# A nanobody against a cyanobacterial YARHG domain

This site asks a binder to handle mixed charges and nonpolar surface at once. Arginines lie close to aspartates, while the neighbouring helices expose hydrophobic side chains among glutamines and lysines. The target was a YARHG domain-containing protein from Cyanobacteriota, possibly a single domain of it, and the binder was a 122-residue nanobody. The structures and binding effects described here, however believable, were computed and not measured.

Target sequence: MEGKSDFELDVLRNSVFARYGRRFDRTDLQAYFDSQTWYEPRYSPSQFPNNQLTDLEKSNAQFILDYQKNQ

Starting nanobody: QVQLQESGGGSVQAGGSLKLSCAASGRIRFLYLMGWFRQAPGQDREFVATIDLDGGTNYADSVKGRFTISRDNAKNTGYLQMNSLKPEDTAVYYCAATTRIFAKSEEDYDYWGQGTQVTVSS

Backbone model:
Amino acid sequence: MEGKSDFELDVLRNSVFARYGRRFDRTDLQAYFDSQTWYEPRYSPSQFPNNQLTDLEKSNAQFILDYQKNQ
Amino acid sequence: QVQLQESGGGSVQAGGSLKLSCAASGRIRFLYLMGWFRQAPGQDREFVATIDLDGGTNYADSVKGRFTISRDNAKNTGYLQMNSLKPEDTAVYYCAATTRIFAKSEEDYDYWGQGTQVTVSS
Repeated sequence: MEGKSDFELDVLRNSVFARYGRRFDRTDLQAYFDSQTWYEPRYSPSQFPNNQLTDLEKSNAQFILDYQKNQ
Repeated sequence: QVQLQESGGGSVQAGGSLKLSCAASGRIRFLYLMGWFRQAPGQDREFVATIDLDGGTNYADSVKGRFTISRDNAKNTGYLQMNSLKPEDTAVYYCAATTRIFAKSEEDYDYWGQGTQVTVSS
């Protein structure tokens, strides 16, 4: 994670949500994931079922956030 | 330690508007969720709205279309714009926040303000 911009870290943190089809209200994130050929949007942010994520995926997202808040 | 301070509460006539603010201070760079809960006399505290660090919002059905939550991450401050107020919106409004991405209930919020009174007269 060293050398990554805040936006790159935002993308990494949100990639676990995007993998399961979460849409994003942030237009920069939505544009980034819309440009990815693997991305298939399915759920609005408020409708996204968090229990699709594994415990490891949840821990990874939280780890990235904890890294960002301590920079 | 993080402290949350609400402001902007008061009295208005039905149909009016108020804007609440929640300033976070202390030893933290930013909060993931900032949200608002409210409690009317003799009732349980209820969820109103949340906003996450990336701009994602969620609203209770009773306030959708009337209330707008926002945040200014540079100031560590959240806002609740309350339009088309009704007497049933009368309550003490509490700001709450957490660094947890996966918060499910009020028990997951680590930081709470003291509350600010909102009174809507018919």

Numbering runs sequentially along each chain, not by an antibody scheme. Each variant was built on, and compared with, the best design so far.

## 1. T99L

In CDR3, T99 lay against target K69 and made a backbone hydrogen bond with target Q62. Leucine was predicted to be advantageous and was kept. Both contacts remained, so the gain may reflect a larger nonpolar side chain covering the lysine's hydrocarbon stem.

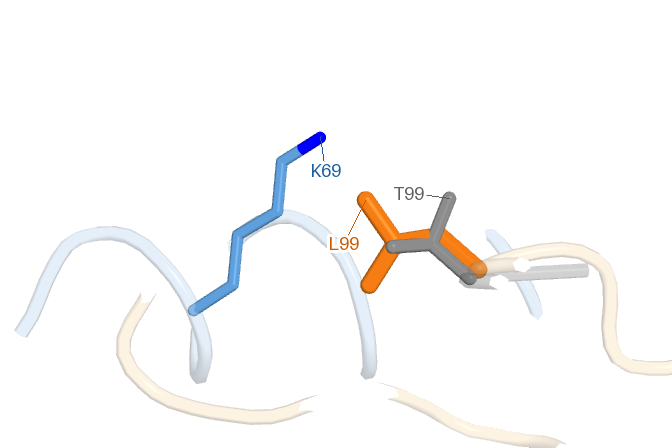
T99L beside target K69, with the old side chain gray, the new one orange and target residues blue. In every panel, a dashed line is a polar contact in that particular model; some don't hold up in repeat predictions, and the text doesn't count them.

## 2. R100Y and F102Y

Binder R100 only grazed target Q62, whereas F102 nestled among target F17, N50, L53 and K58. With both swapped for tyrosine, the variant underperformed badly in silico and could not be placed reliably. Burying a hydroxyl at 102 may have been costly, but neither swap was tested alone.

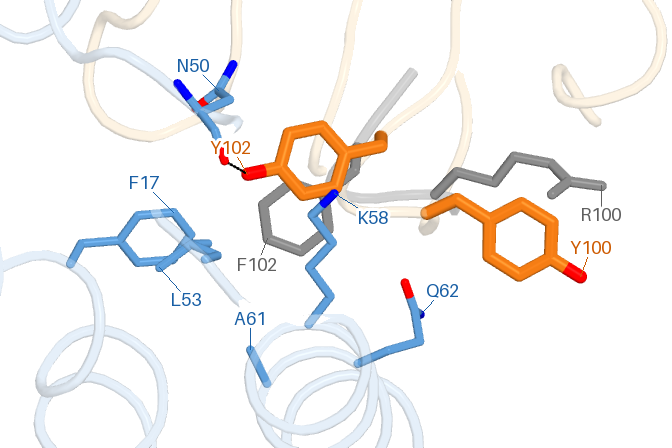
R100Y and F102Y with target F17, N50, L53, K58 and Q62.

## 3. R29E and N58F

R29, in CDR1, hydrogen-bonded to the backbone of target Q68 and Q71 and rested against Q71; binder N58 had no lasting contact. The pair was expected to hurt severely, and no dependable complex emerged. Glutamate cannot donate hydrogen bonds to backbone carbonyls as arginine can, although N58F may also have contributed.

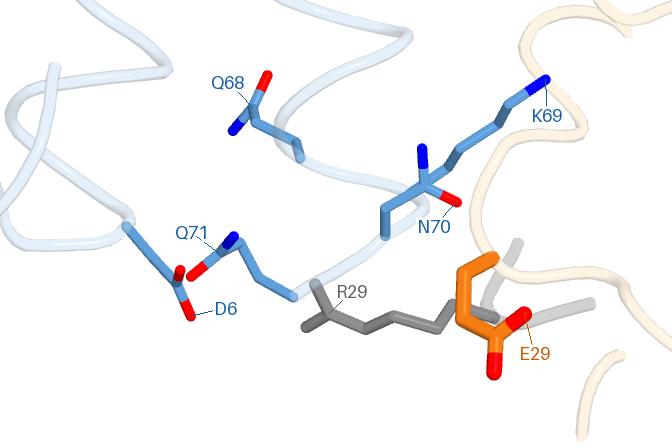
R29E overlaid on the earlier pose, near target Q68, K69 and Q71.

## 4. D54Y

In CDR2, D54 formed salt bridges with target R13 and R26, hydrogen-bonded to N14 and touched R26 and L29, all close to the like-charged target D10. Tyrosine was predicted to be highly damaging and left the binding pose uncertain. A bulky neutral ring probably could not replace an acid between arginines.

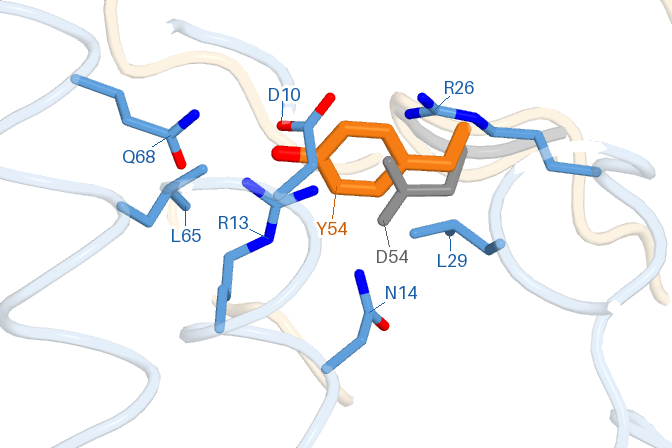
D54Y overlaid on the earlier pose, among target D10, R13, N14, R26 and L29.

## 5. D52E and D54E

Binder D52 paired with target R22, and D54 with target R13 and R26. Lengthening both to glutamate outperformed the best design so far in silico, and both swaps were carried forward. The salt bridges persisted, while E54 gave up the bond to target N14 and stayed near D10. Extra reach may have improved the charge pairing, though neither swap can take the credit alone.

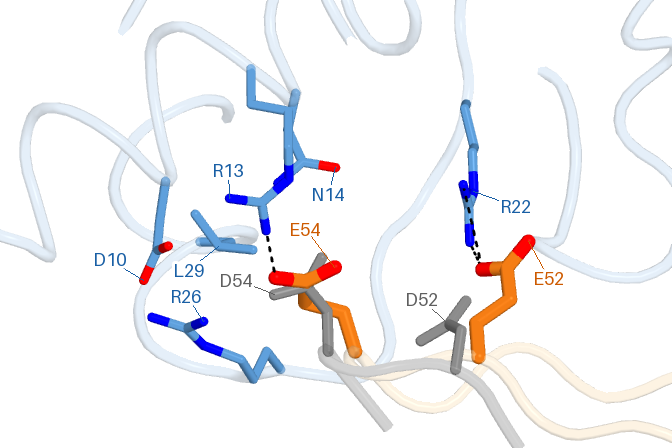
D52E and D54E with target R13, R22 and R26.

## 6. F30I

The ring of F30, in CDR1, lay across target L65, Q68 and K69. The isoleucine variant underperformed by a wide margin in silico. I30 reached only Q68, suggesting that a shorter, branched side chain covered this helix surface less well.

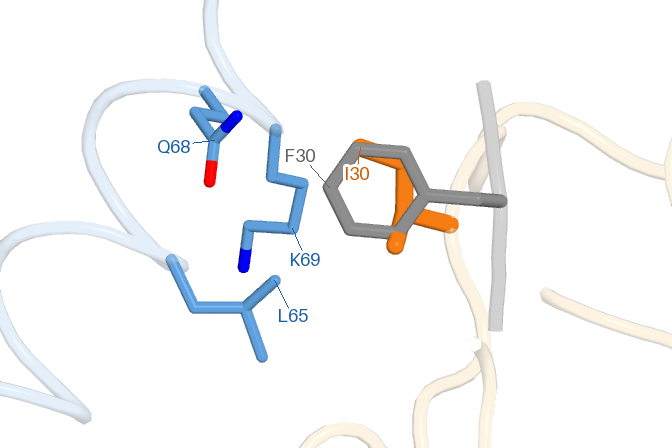
F30I against target L65, Q68 and K69.

## 7. F30V and L99T

Binder F30 spanned target L65, Q68 and K69, and L99 also touched K69. Shrinking both was predicted to be very damaging. V30 held only K69, and T99 kept just its backbone bond to target Q62. Binder R29 also stopped leaning on target Q71, and I101 on target R13, so the loosening appeared to spread.

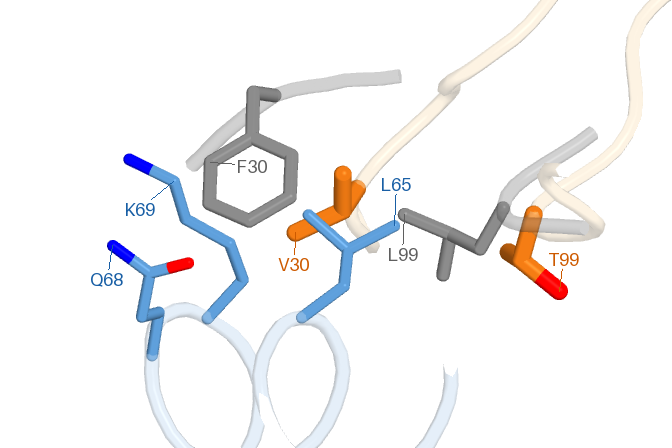
F30V and L99T near target L65, Q68 and K69.

## 8. R29N

Binder R29 bonded to the backbone of target Q68 and lay against Q71. Asparagine alone was expected to hurt greatly. N29 made no persistent contact, probably because it was too short to reach the end of the target helix.

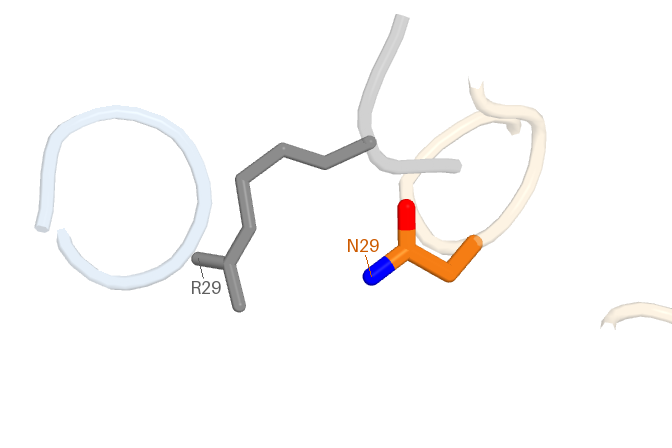
R29N with the old binder overlaid on the new pose, where no target residue is near enough to draw.

## 9. R29M and L53I

Binder R29 engaged target Q68 and Q71, while binder L53 merely brushed target R13. In silico, this variant underperformed heavily and yielded no trustworthy pose. Methionine offers length without arginine's hydrogen-bond donors, a plausible cause, but the effect of L53I was not separated.

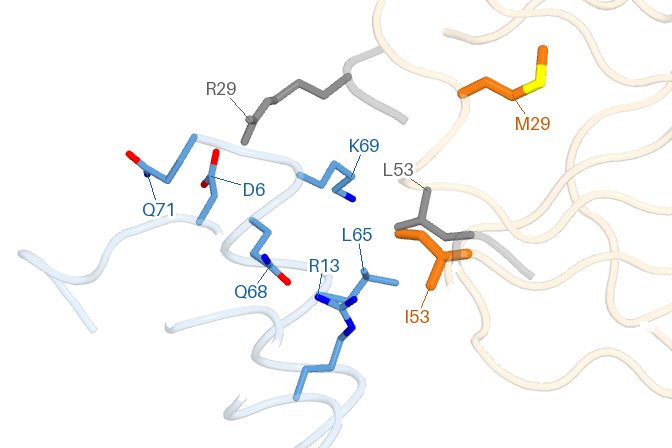
R29M and L53I overlaid on the earlier pose, with target R13, Q68 and Q71.

## 10. G55W and G56S

These CDR2 glycines had only glancing contacts: G55 with target D25, and G56 with target R22, D25 and P45. Adding side chains was expected to help, and the variant became the best design so far. W55 lay against target R26, S56 hydrogen-bonded to R22 and D25 and touched P45, and binder I101 gained target F17. Tryptophan suits an arginine's flat face and serine fits between charges, so either or both could have helped.

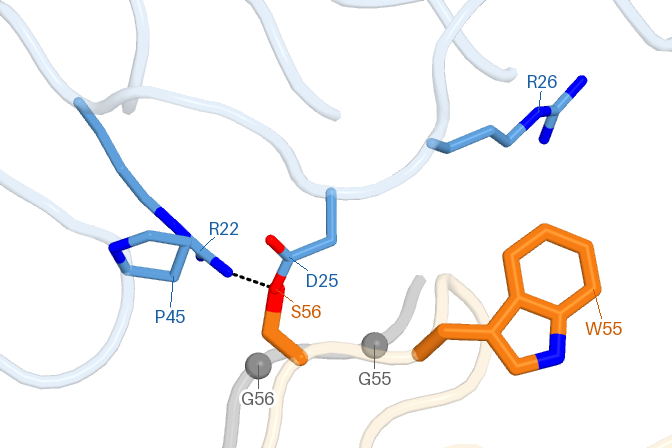
G55W and G56S with target R22, D25, R26 and P45.

## 11. W55G and T98S

Binder W55 covered target R26, and T98 had no stable contact. The two swaps were predicted to be strongly damaging. G55 only skimmed target D25, and S98 stayed uninvolved. Binder R29 no longer rested on target Q71, nor E54 on target L29. Losing the ring was the likelier cause, although T98S could have altered the support for CDR3.

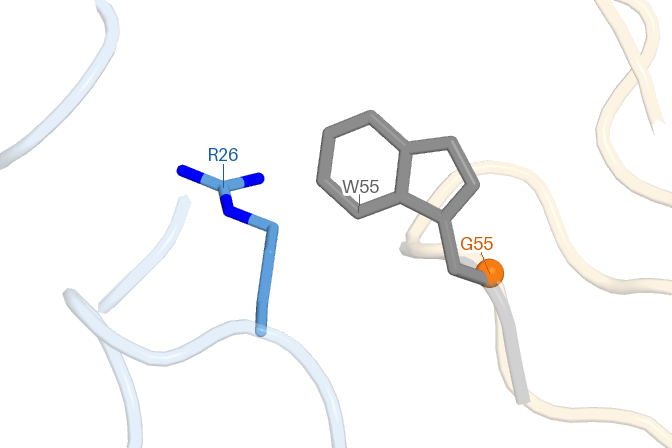
W55G beside target R26.

## 12. F102S

Binder F102 filled the space among target F17, N50, L53, K58 and A61. Serine underperformed drastically in silico, with no convincing placement on the target. This lone swap suggested that the large hydrophobic ring was an anchor.

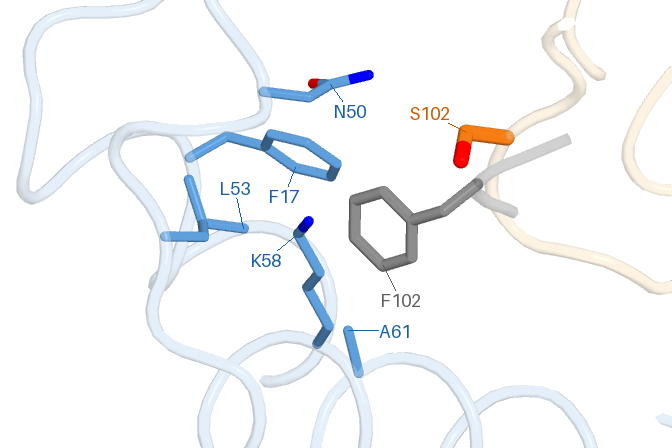
F102S overlaid on the earlier pose, among target F17, N50, L53, K58 and A61.

## 13. R29Q and F30Y

Binder R29 bonded to the backbone of target Q68 and Q71 and touched K69 and Q71, while F30 covered target L65, Q68 and K69. Together the swaps were expected to hurt considerably. Y30 retained the ring's contacts, but Q29 found no regular partner. That pointed to the missing arginine without showing that tyrosine was harmless.

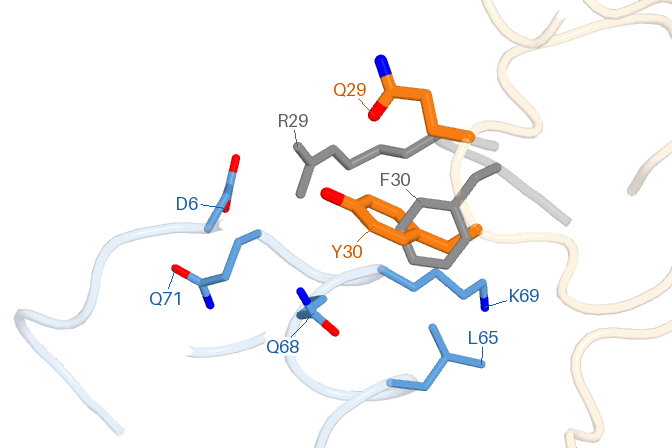
R29Q and F30Y with target L65, Q68, K69 and Q71.

## 14. S56R and T57I

Binder S56 hydrogen-bonded to target R22 and D25 and touched P45; T57 scarcely met target D25 and S46. The variant underperformed in silico, plainly but not drastically. R56 lay along target R22 and P45 and bonded to the backbone of P45 and F48, while I57 grazed S46. Binder E54 lost its packing against target R26, and I101 against target F17. The new bonds apparently did not repay those losses and serine's lost hydrogen bonds.

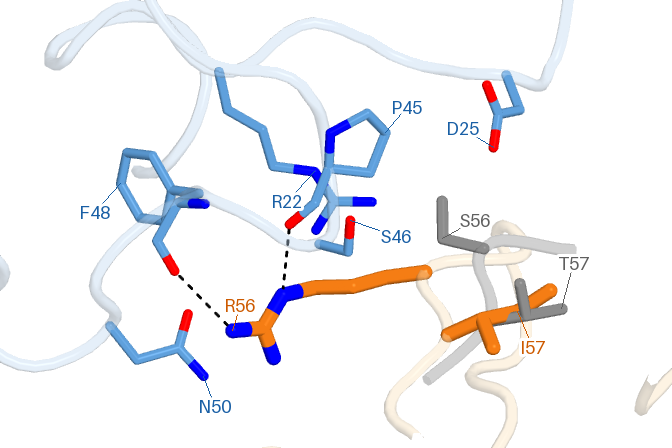
S56R and T57I near target R22, D25, P45, S46 and F48.

## 15. F30I and W55S

Binder F30 rested on target L65, Q68 and K69, and W55 on target R26. Replacing both rings was predicted to be severely damaging. S55 barely reached target D25, yet I30 kept the phenylalanine's partners this time, and binder R29 gained a bond to the target K69 backbone. Uncovering R26 may have mattered, but F30I had already fared poorly alone, for reasons the contacts here did not reveal.

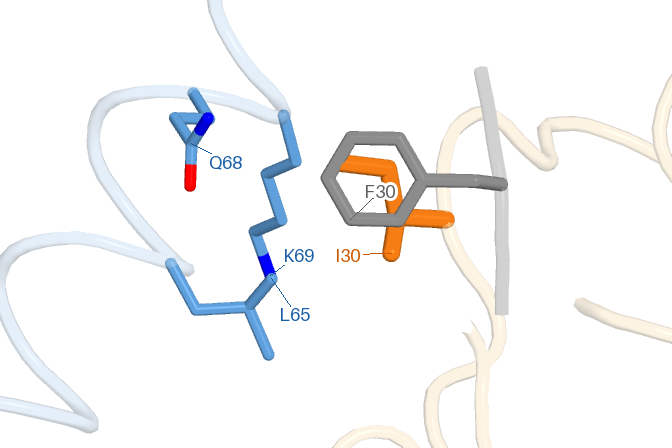
F30I beside target L65, Q68 and K69.

## 16. R29T and W55F

Binder R29 held target Q68, K69 and Q71, while W55 lay on target R26. This combination underperformed sharply in silico. T29 instead bonded to target N60 and touched F63, suggesting a shifted pose. F55 had no sustained contact, and binder I101 lost target F17. Either swap could have unsettled the interface.

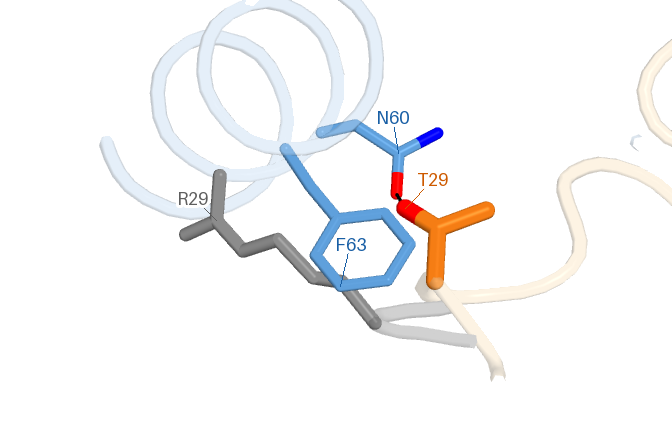
R29T near target N60 and F63, with the old binder overlaid on the new pose.

## The best design and what the target wants

Variant 10 was the best overall, carrying D52E, D54E, G55W, G56S and T99L. It far outperformed the starting nanobody in silico, and its interface was predicted with confidence.

Final nanobody: QVQLQESGGGSVQAGGSLKLSCAASGRIRFLYLMGWFRQAPGQDREFVATIELEWSTNYADSVKGRFTISRDNAKNTGYLQMNSLKPEDTAVYYCAATLRIFAKSEEDYDYWGQGTQVTVSS

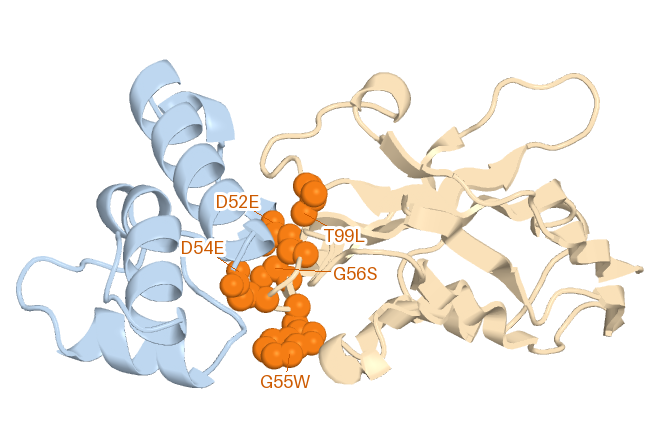
The final complex, with the target pale blue, the binder pale orange and side chains that differ from the start as orange spheres.

Along the target's last helix, the predictions favor arginine at binder position 29 to reach the backbone of target Q68 and Q71, phenylalanine at 30 across target L65, Q68 and K69, and leucine at 99 against K69. Binder F102 supplies a hydrophobic anchor by target F17 and L53. Binder Y32 and I101 add packing around target L65, but were never varied.

At the charged patch, the predictions favor glutamates at binder 52 and 54 facing target R22, R13 and R26, tryptophan at 55 over R26, and a small hydroxyl at 56 between target R22 and D25. These preferences came largely from paired swaps. The predictions argue against replacing R29, shrinking the rings at 30, 55 or 102, or trading the acid at 54 for a neutral aromatic.